Q: The target is bacterial 2-deoxy-D-gluconate 3-dehydrogenase.

Target sequence: MVNNAGIIKRTPMIDMEVADFNAVIQVDLVAPFIVSKAVAKGMIERGGGKIINICSMMSELGRDSVSAYAAAKGGLKMLTKNMATEWAKFNIQTNGIGPGYFATSQTAPIRVDGHPFNDFIISRTPAARWGDPTDLQGAAIFLSSKASDFVNGHVLYVDGGILATIGKPSNED

Starting minibinder sequence: SKSVEELIEEAEKQMEEDESGVIVFGGPVFIPSPPIYADDDDDDEESEKKRGLKVADKIIEYLENNQ

Predicted starting complex, target first:
């Protein structure tokens, strides 16, 4: 499946044009910066609020051919921390959710028995499954509610344990 | 690809049209505090759960369109 939605440009870094790199940075990093500035003004007037940035496994990990996306999502992790630092005095908490690999309609074609990427995700994930929509509910409720009033500048990864492990060879099952 | 100006216009339109205060654009989700005069029912555990479930649905929608 070719994913060319305009958020990820899949090209080896040595072959990636600067203009394509910049386009990804504009959408995935600069736009969140612009929107957050505009929304924060209203939150300050109302006496606070909560911001949840959508991060990624690529906020922490590299992957072939996604250099611009990884740079943007790494930058968004750091922007989350800086927004938390500057806006805490306004009673604004800024956090992130970093989804792992989720069962969506877009991933349905590859989530089939014998597909190499399906096998990779199952073996790489300690929970040994794709995430599903209900797996995000707890994180979203927690980070959007007063229960998280002292959680600020944190990216909560909902990944079934991917970032906690070195992984294991596929032949150890 | 969208220009920076187009992205600003989309965000401003969402902010102007969404009375719930939950804004989702290109990743960020914004949950402003209720106004001081807001109904206390808006801050109970059930209201927080409903807002959180809306946020979770928007994150999945983002993944559907951007993964």
């Amino acid at each position: 499946m070719v994913n060319n939605a305009g958020i990820i440009k899949r090209t080896p870094m040595i072959d990636m044009e600067v203009a394509d790199f910049n386009a990804v940075i504009q959408v995935d990093l600069v736009a969140p910066f612009i929107v957050s500035k505009a929304v924060a003004k209203g939150m300050i007037e109302r006496g606070g609020g909560k911001i949840i940035n959508i991060c990624s496994m690529m906020s922490e990990l590299g992957r072939d051919s996604v250099s611009a996306y990884a740079a943007a999502k790494g930058g968004l992790k750091m922007l989350t921390k800086n927004m938390a630092t500057e806006w805490a005095k306004f009673n604004i908490q800024t956090n992130g959710i970093g989804p792992g690999y989720f069962a969506t309609s877009q991933t349905a074609p590859i989530r089939v028995d014998g597909h190499p990427f399906n096998d990779f995700i199952i073996s790489r994930t300690p929970a040994a499954r794709w995430g599903d929509p209900t797996d995000l509910q707890g994180a979203a409720i927690f980070l959007s509610s007063k229960a998280s009033d002292f959680v600020n500048g944190h990216v909560l990864y909902v990944d079934g344990g991917i970032l906690a492990t070195i992984g294991k060879p596929s032949n150890e099952d | 690809s969208k220009s920076v100006e187009e992205l600003i216009e989309e965000a401003e339109k969402q902010m102007e049209e969404d009375e719930s205060g939950v804004i989702v654009f290109g990743g960020p989700v914004f949950i402003p505090s209720p106004p001081i005069y807001a109904d206390d029912d808006d801050d109970d555990e059930e209201s927080e759960k409903k807002r959180g479930l809306k946020v979770a649905d928007k994150i999945i929608e983002y993944l559907e369109n951007n993964q």

A: All the structures and binding outcomes here are computer predictions, not measurements.

Q: How do the binder mutations I31V and S33V change affinity for the target?

A: They probably leave it about unchanged, so the starting design remains the template. Binder I31 pairs backbones with target K50 and rests against K50, I52 and S144, while binder S33 hydrogen-bonds to the backbone of target G48 and G49. Neither valine keeps a steady contact, so the contacts don't explain the tolerance.

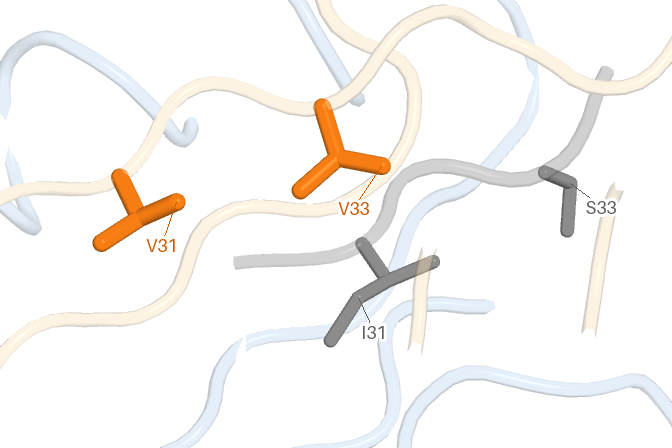
I31V and S33V, with the old binder laid onto the new pose, old side chains gray and new ones orange; target residues, blue in close-ups, are too distant to appear. Dashes in these pictures mark polar contacts in a single prediction; some don't hold up in repeat predictions, and the text doesn't count them.

Q: Does G52Y sacrifice binding strength?

A: Yes, predicted strength falls, and the template stays. Binder G52, in the second helix, grazes target A140, I141 and S144. With tyrosine there is no reliable pose to inspect, but a glycine this close to the target may leave little room for a side chain.

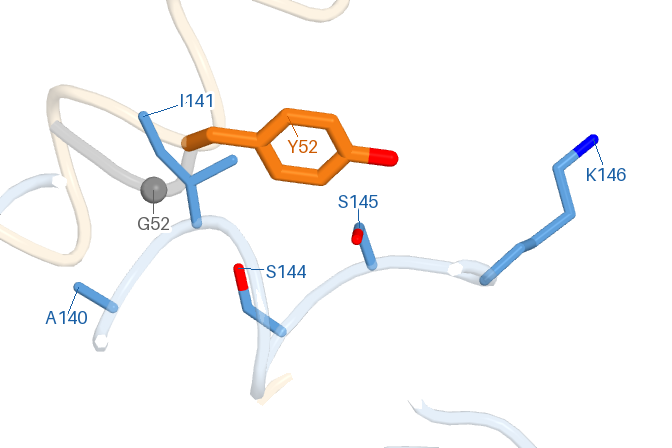
G52Y beside target A140, I141, S144, S145 and K146.

Q: Do L7I and A11L confer improved recognition of the target?

A: No, predicted recognition is about the same, and neither is kept. In the binder's first helix, position 7 only brushes target A31 with either side chain. Leucine at 11 turns a faint touch on target V35 into nonpolar packing, without evident benefit.

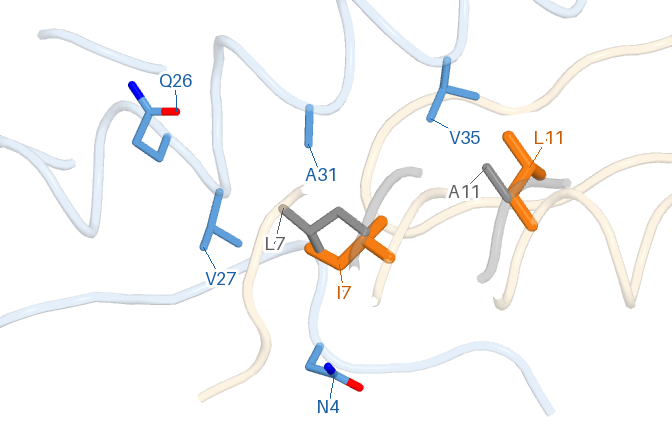
L7I and A11L near target V27, A31 and V35.

Q: What does R51Q do to affinity?

A: It probably lowers it, so arginine stays. Binder R51, in the second helix, has only a glancing contact with target S144. Glutamine removes a positive charge and the complex becomes uncertain, a loss that this faint contact doesn't explain.

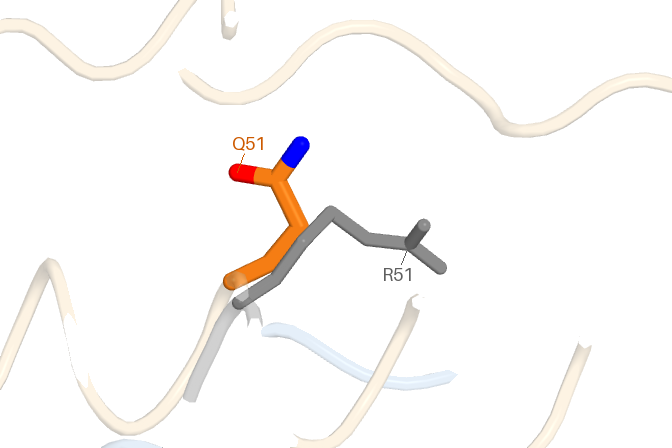
R51Q, with no target residue close enough to be drawn.

Q: Do I8K and G52A cost binding strength?

A: Yes, the variant is predicted to bind less well and is dropped. Binder I8 lies against target I34, and G52 skims target A140, I141 and S144. No dependable pose emerges. Lysine may suit the nonpolar contact poorly, or even alanine may crowd position 52; the two effects can't be separated.

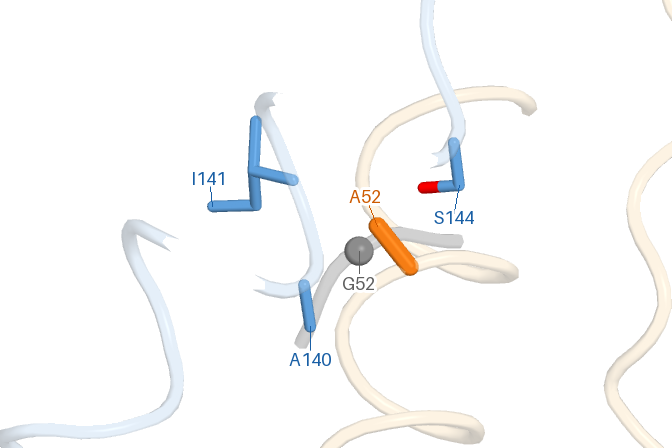
G52A beside target A140, I141 and S144.

Q: Do P35L and L63R improve recognition?

A: No, predicted recognition worsens, and the template stands. Binder P35, in a loop, just reaches target R46, while L63, in the second helix, nestles against target P99 and F102. The variant can't be placed with confidence. A charge on that nonpolar patch could be responsible, as could losing proline's rigidity.

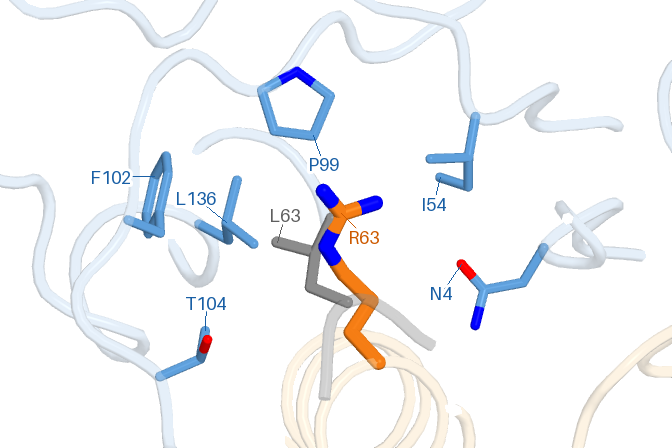
L63R near target I54, P99, F102 and L136.

Q: How do L7E and E64A affect affinity?

A: They probably leave it much as it is, and neither is carried forward. Binder position 7 trades a light touch on target A31 for packing against V2. Alanine at binder position 64 still meets target T104 but loses glutamate's hydrogen bonds to S105, which suggests those bonds are dispensable.

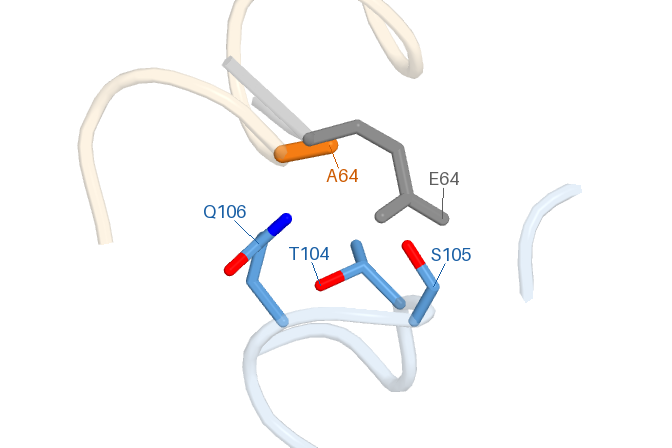
E64A beside target T104, S105 and Q106.

Q: Is binding strength sacrificed with G27E and P34W?

A: Yes, weaker binding is expected, and both are discarded. These binder loop residues lie close to the target, G27 by I52 and I54, and P34 by R46. The variant has no trustworthy pose. Either larger side chain might crowd the interface or disturb a loop shaped by glycine or proline.

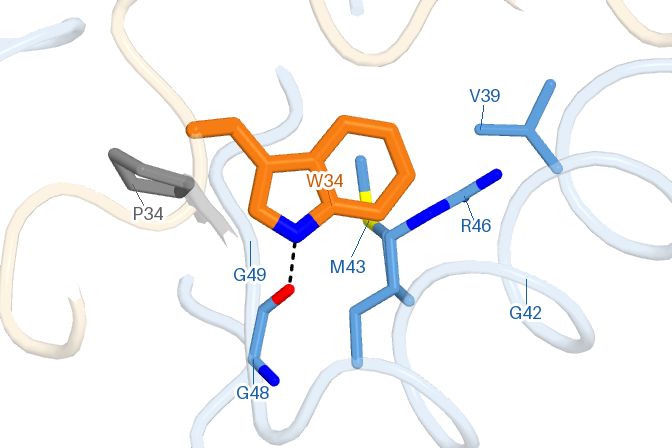
P34W near target V39, M43, R46 and G48.

Q: Does I31W confer better recognition?

A: No, recognition is predicted to worsen, so isoleucine stays. On the binder's second strand, I31 pairs backbones with target K50 and fits against K50, I52 and S144. Tryptophan leaves the binding mode unresolved, perhaps because its ring system is too bulky for that spot.

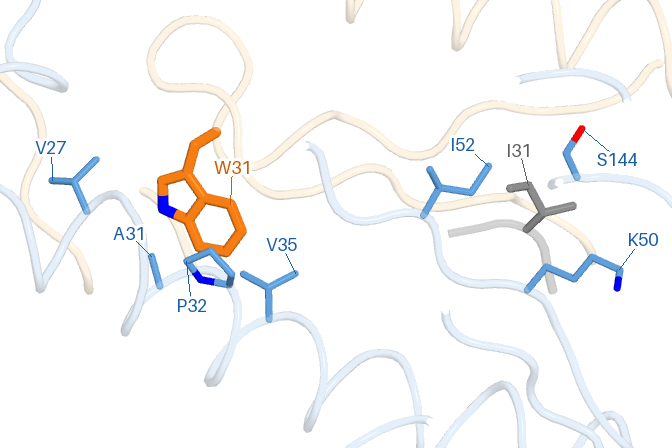
I31W, with the variant laid onto the earlier pose, among target residues including K50, I52 and S144.

Q: How do K58F and I60W change affinity?

A: They probably raise it, and this variant becomes the template. Both sit in the binder's second helix. K58 has no lasting target contact, whereas phenylalanine reaches target N4 and I54. Tryptophan keeps I60's contacts with target P133 and L136 and extends to F102, A103 and T104. The rings plausibly bury more nonpolar surface, though neither can be credited alone.

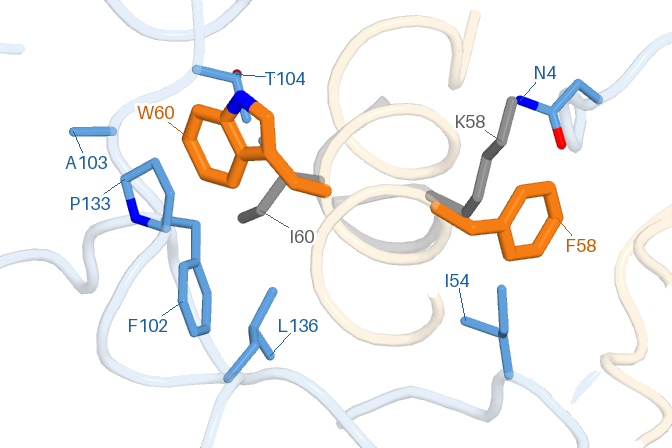
K58F and I60W with target N4, I54, F102, T104, P133 and L136.

Q: Does P28V give up binding strength?

A: No, predicted strength improves greatly, and V28 joins the template. In the binder's second strand, proline touches target P32 and V35, while valine keeps only P32. Elsewhere, binder F58 gains a backbone hydrogen bond to target N4. These contacts hardly explain so large a gain. Valine favors strands and has the backbone NH that proline lacks, so it may steady the strand that pairs with the target.

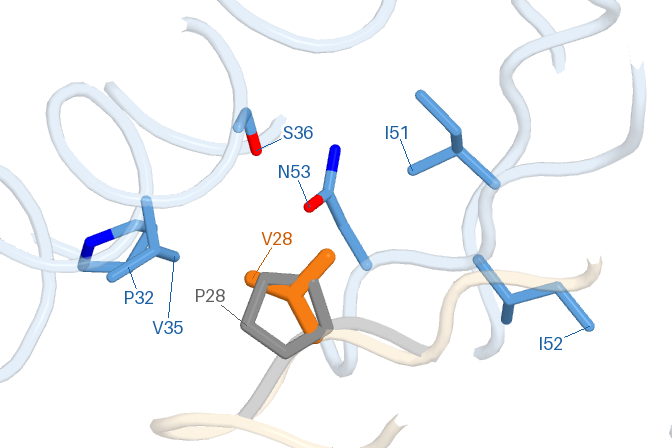
P28V near target P32, V35, I52 and N53.

Q: Do V29I and I31L bring improved recognition?

A: No, predicted recognition hardly changes, so the template is retained. Binder position 29 keeps its backbone pairing with target I52 and adds packing against I54, while L31 reproduces isoleucine's contacts. Similar aliphatic side chains seem acceptable here, perhaps because the strand pairing survives.

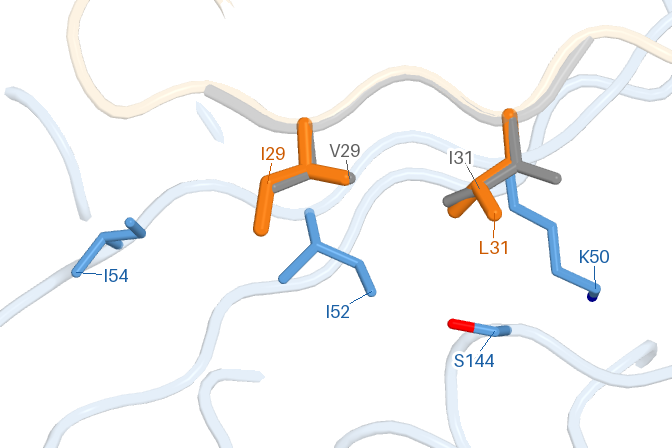
V29I and I31L beside target K50, I52, I54 and S144.

Q: What happens to affinity with I23F and G26E?

A: It probably rises, and both enter the template. In the binder's first strand, I23 makes no steady contact, but phenylalanine reaches target V39. In the following loop, G26 skims target N3 and P32, whereas glutamate pairs backbones with N3 and lies against A31 and V35. Binder K2 also gains a hydrogen bond to target N3, though binder F30 loses target M43. Fuller coverage of the target's helix may help, but each mutation's share is unknown.

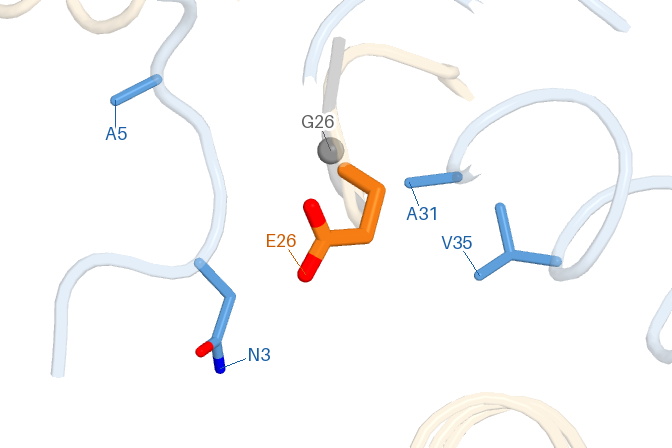
G26E with target N3, A5, A31 and V35.

Q: Do I31V and E64D sacrifice binding strength?

A: No, strength is predicted to be roughly preserved, and the template is unchanged. Binder V31 keeps its backbone bond and packing with target K50 but no longer reaches I52 or S144. Binder D64 retains the hydrogen bonds to target S105 and Q106 while losing T104. Both positions appear to tolerate shorter side chains.

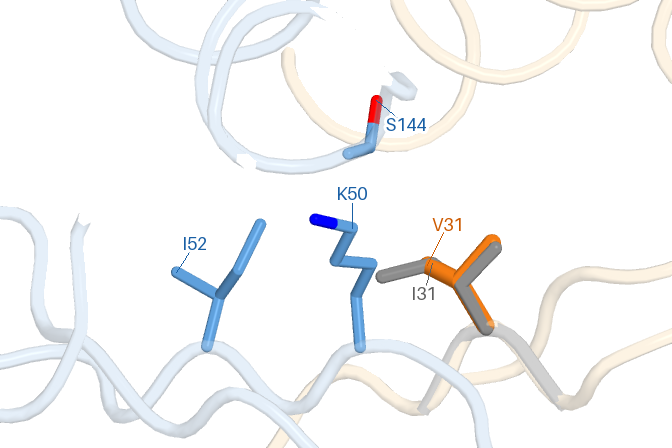
I31V beside target K50, I52 and S144.

Q: Does I31K improve recognition of the target?

A: No, predicted recognition is far worse, and isoleucine is kept. The binder shifts, and position 31 loses its pairing with target K50 and its packing, making a backbone hydrogen bond to target N4 instead. A new salt bridge from binder E12 to target K41 doesn't compensate. A positive charge is probably unwelcome between the target's nonpolar I52 and positive K50.

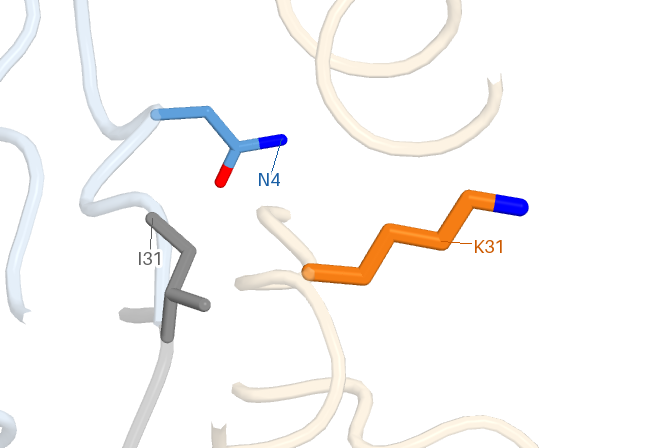
I31K with target N4, the old binder laid onto the new pose.

Q: How do E26S and F30G change affinity?

A: They probably lower it sharply, and the template stays. Binder S26 still meets target A31 but loses V35 and the backbone pairing with N3. Binder F30 fits against target V35, S36, V39 and I51, whereas glycine only grazes V39, M43 and K50. Removing the ring likely leaves a cavity, though either mutation could contribute.

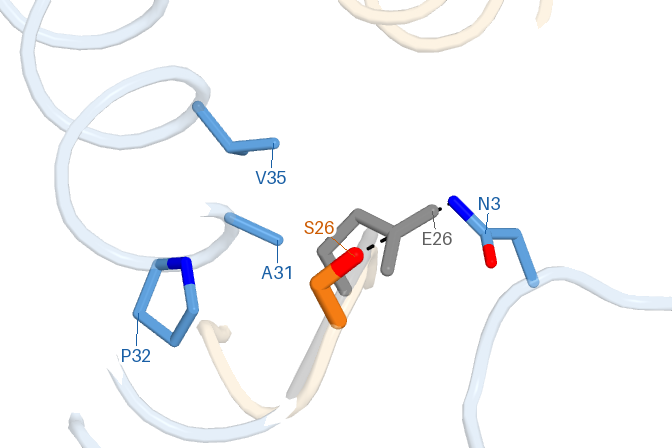
E26S near target N3, A31, P32 and V35.

Q: Which design is best overall?

A: The template carrying I23F, G26E, P28V, K58F and I60W. It is predicted to bind far better than the starting design, with a confidently modelled interface.

Final sequence: SKSVEELIEEAEKQMEEDESGVFVFEGVVFIPSPPIYADDDDDDEESEKKRGLKVADFIWEYLENNQ

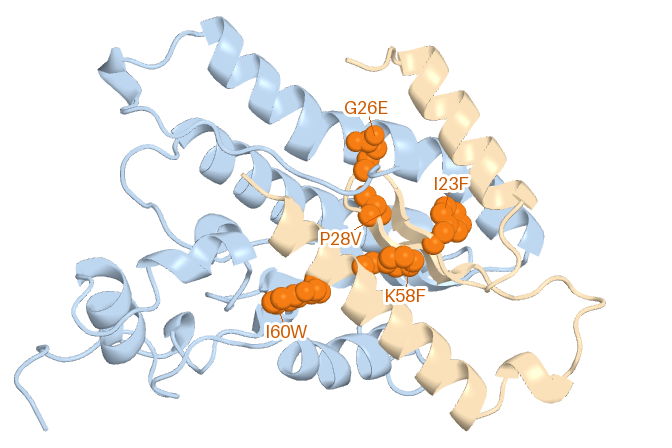
The final complex, with the target pale blue, the binder pale orange and the side chains that differ from the start as orange spheres.

Q: What does this target want from a binder?

A: The predictions favor a strand pairing with the target's backbone, through binder G27, V29 and I31 against target I54, I52 and K50. Valine is much preferred to proline at binder position 28, and 31 suits a medium aliphatic side chain: isoleucine, leucine or valine.

Nonpolar packing flanks that strand. Binder F23, F25 and F30 cover the target helix around V35 and V39, with E26 adding packing and a backbone bond to target N3. In the binder's second helix, I59, W60 and L63 cover the surface around target I54, P99, F102 and L136, and aromatics at 58 and 60 are favored as a pair. Binder positions 7 and 64 are more forgiving.

The predictions argue against lysine or tryptophan at binder position 31, glutamine at 51 and tyrosine at 52. With less certainty, since these mutations come in pairs, they also favor keeping I8, E26, F30 and L63, the glycines at 27 and 52, and the prolines at 34 and 35.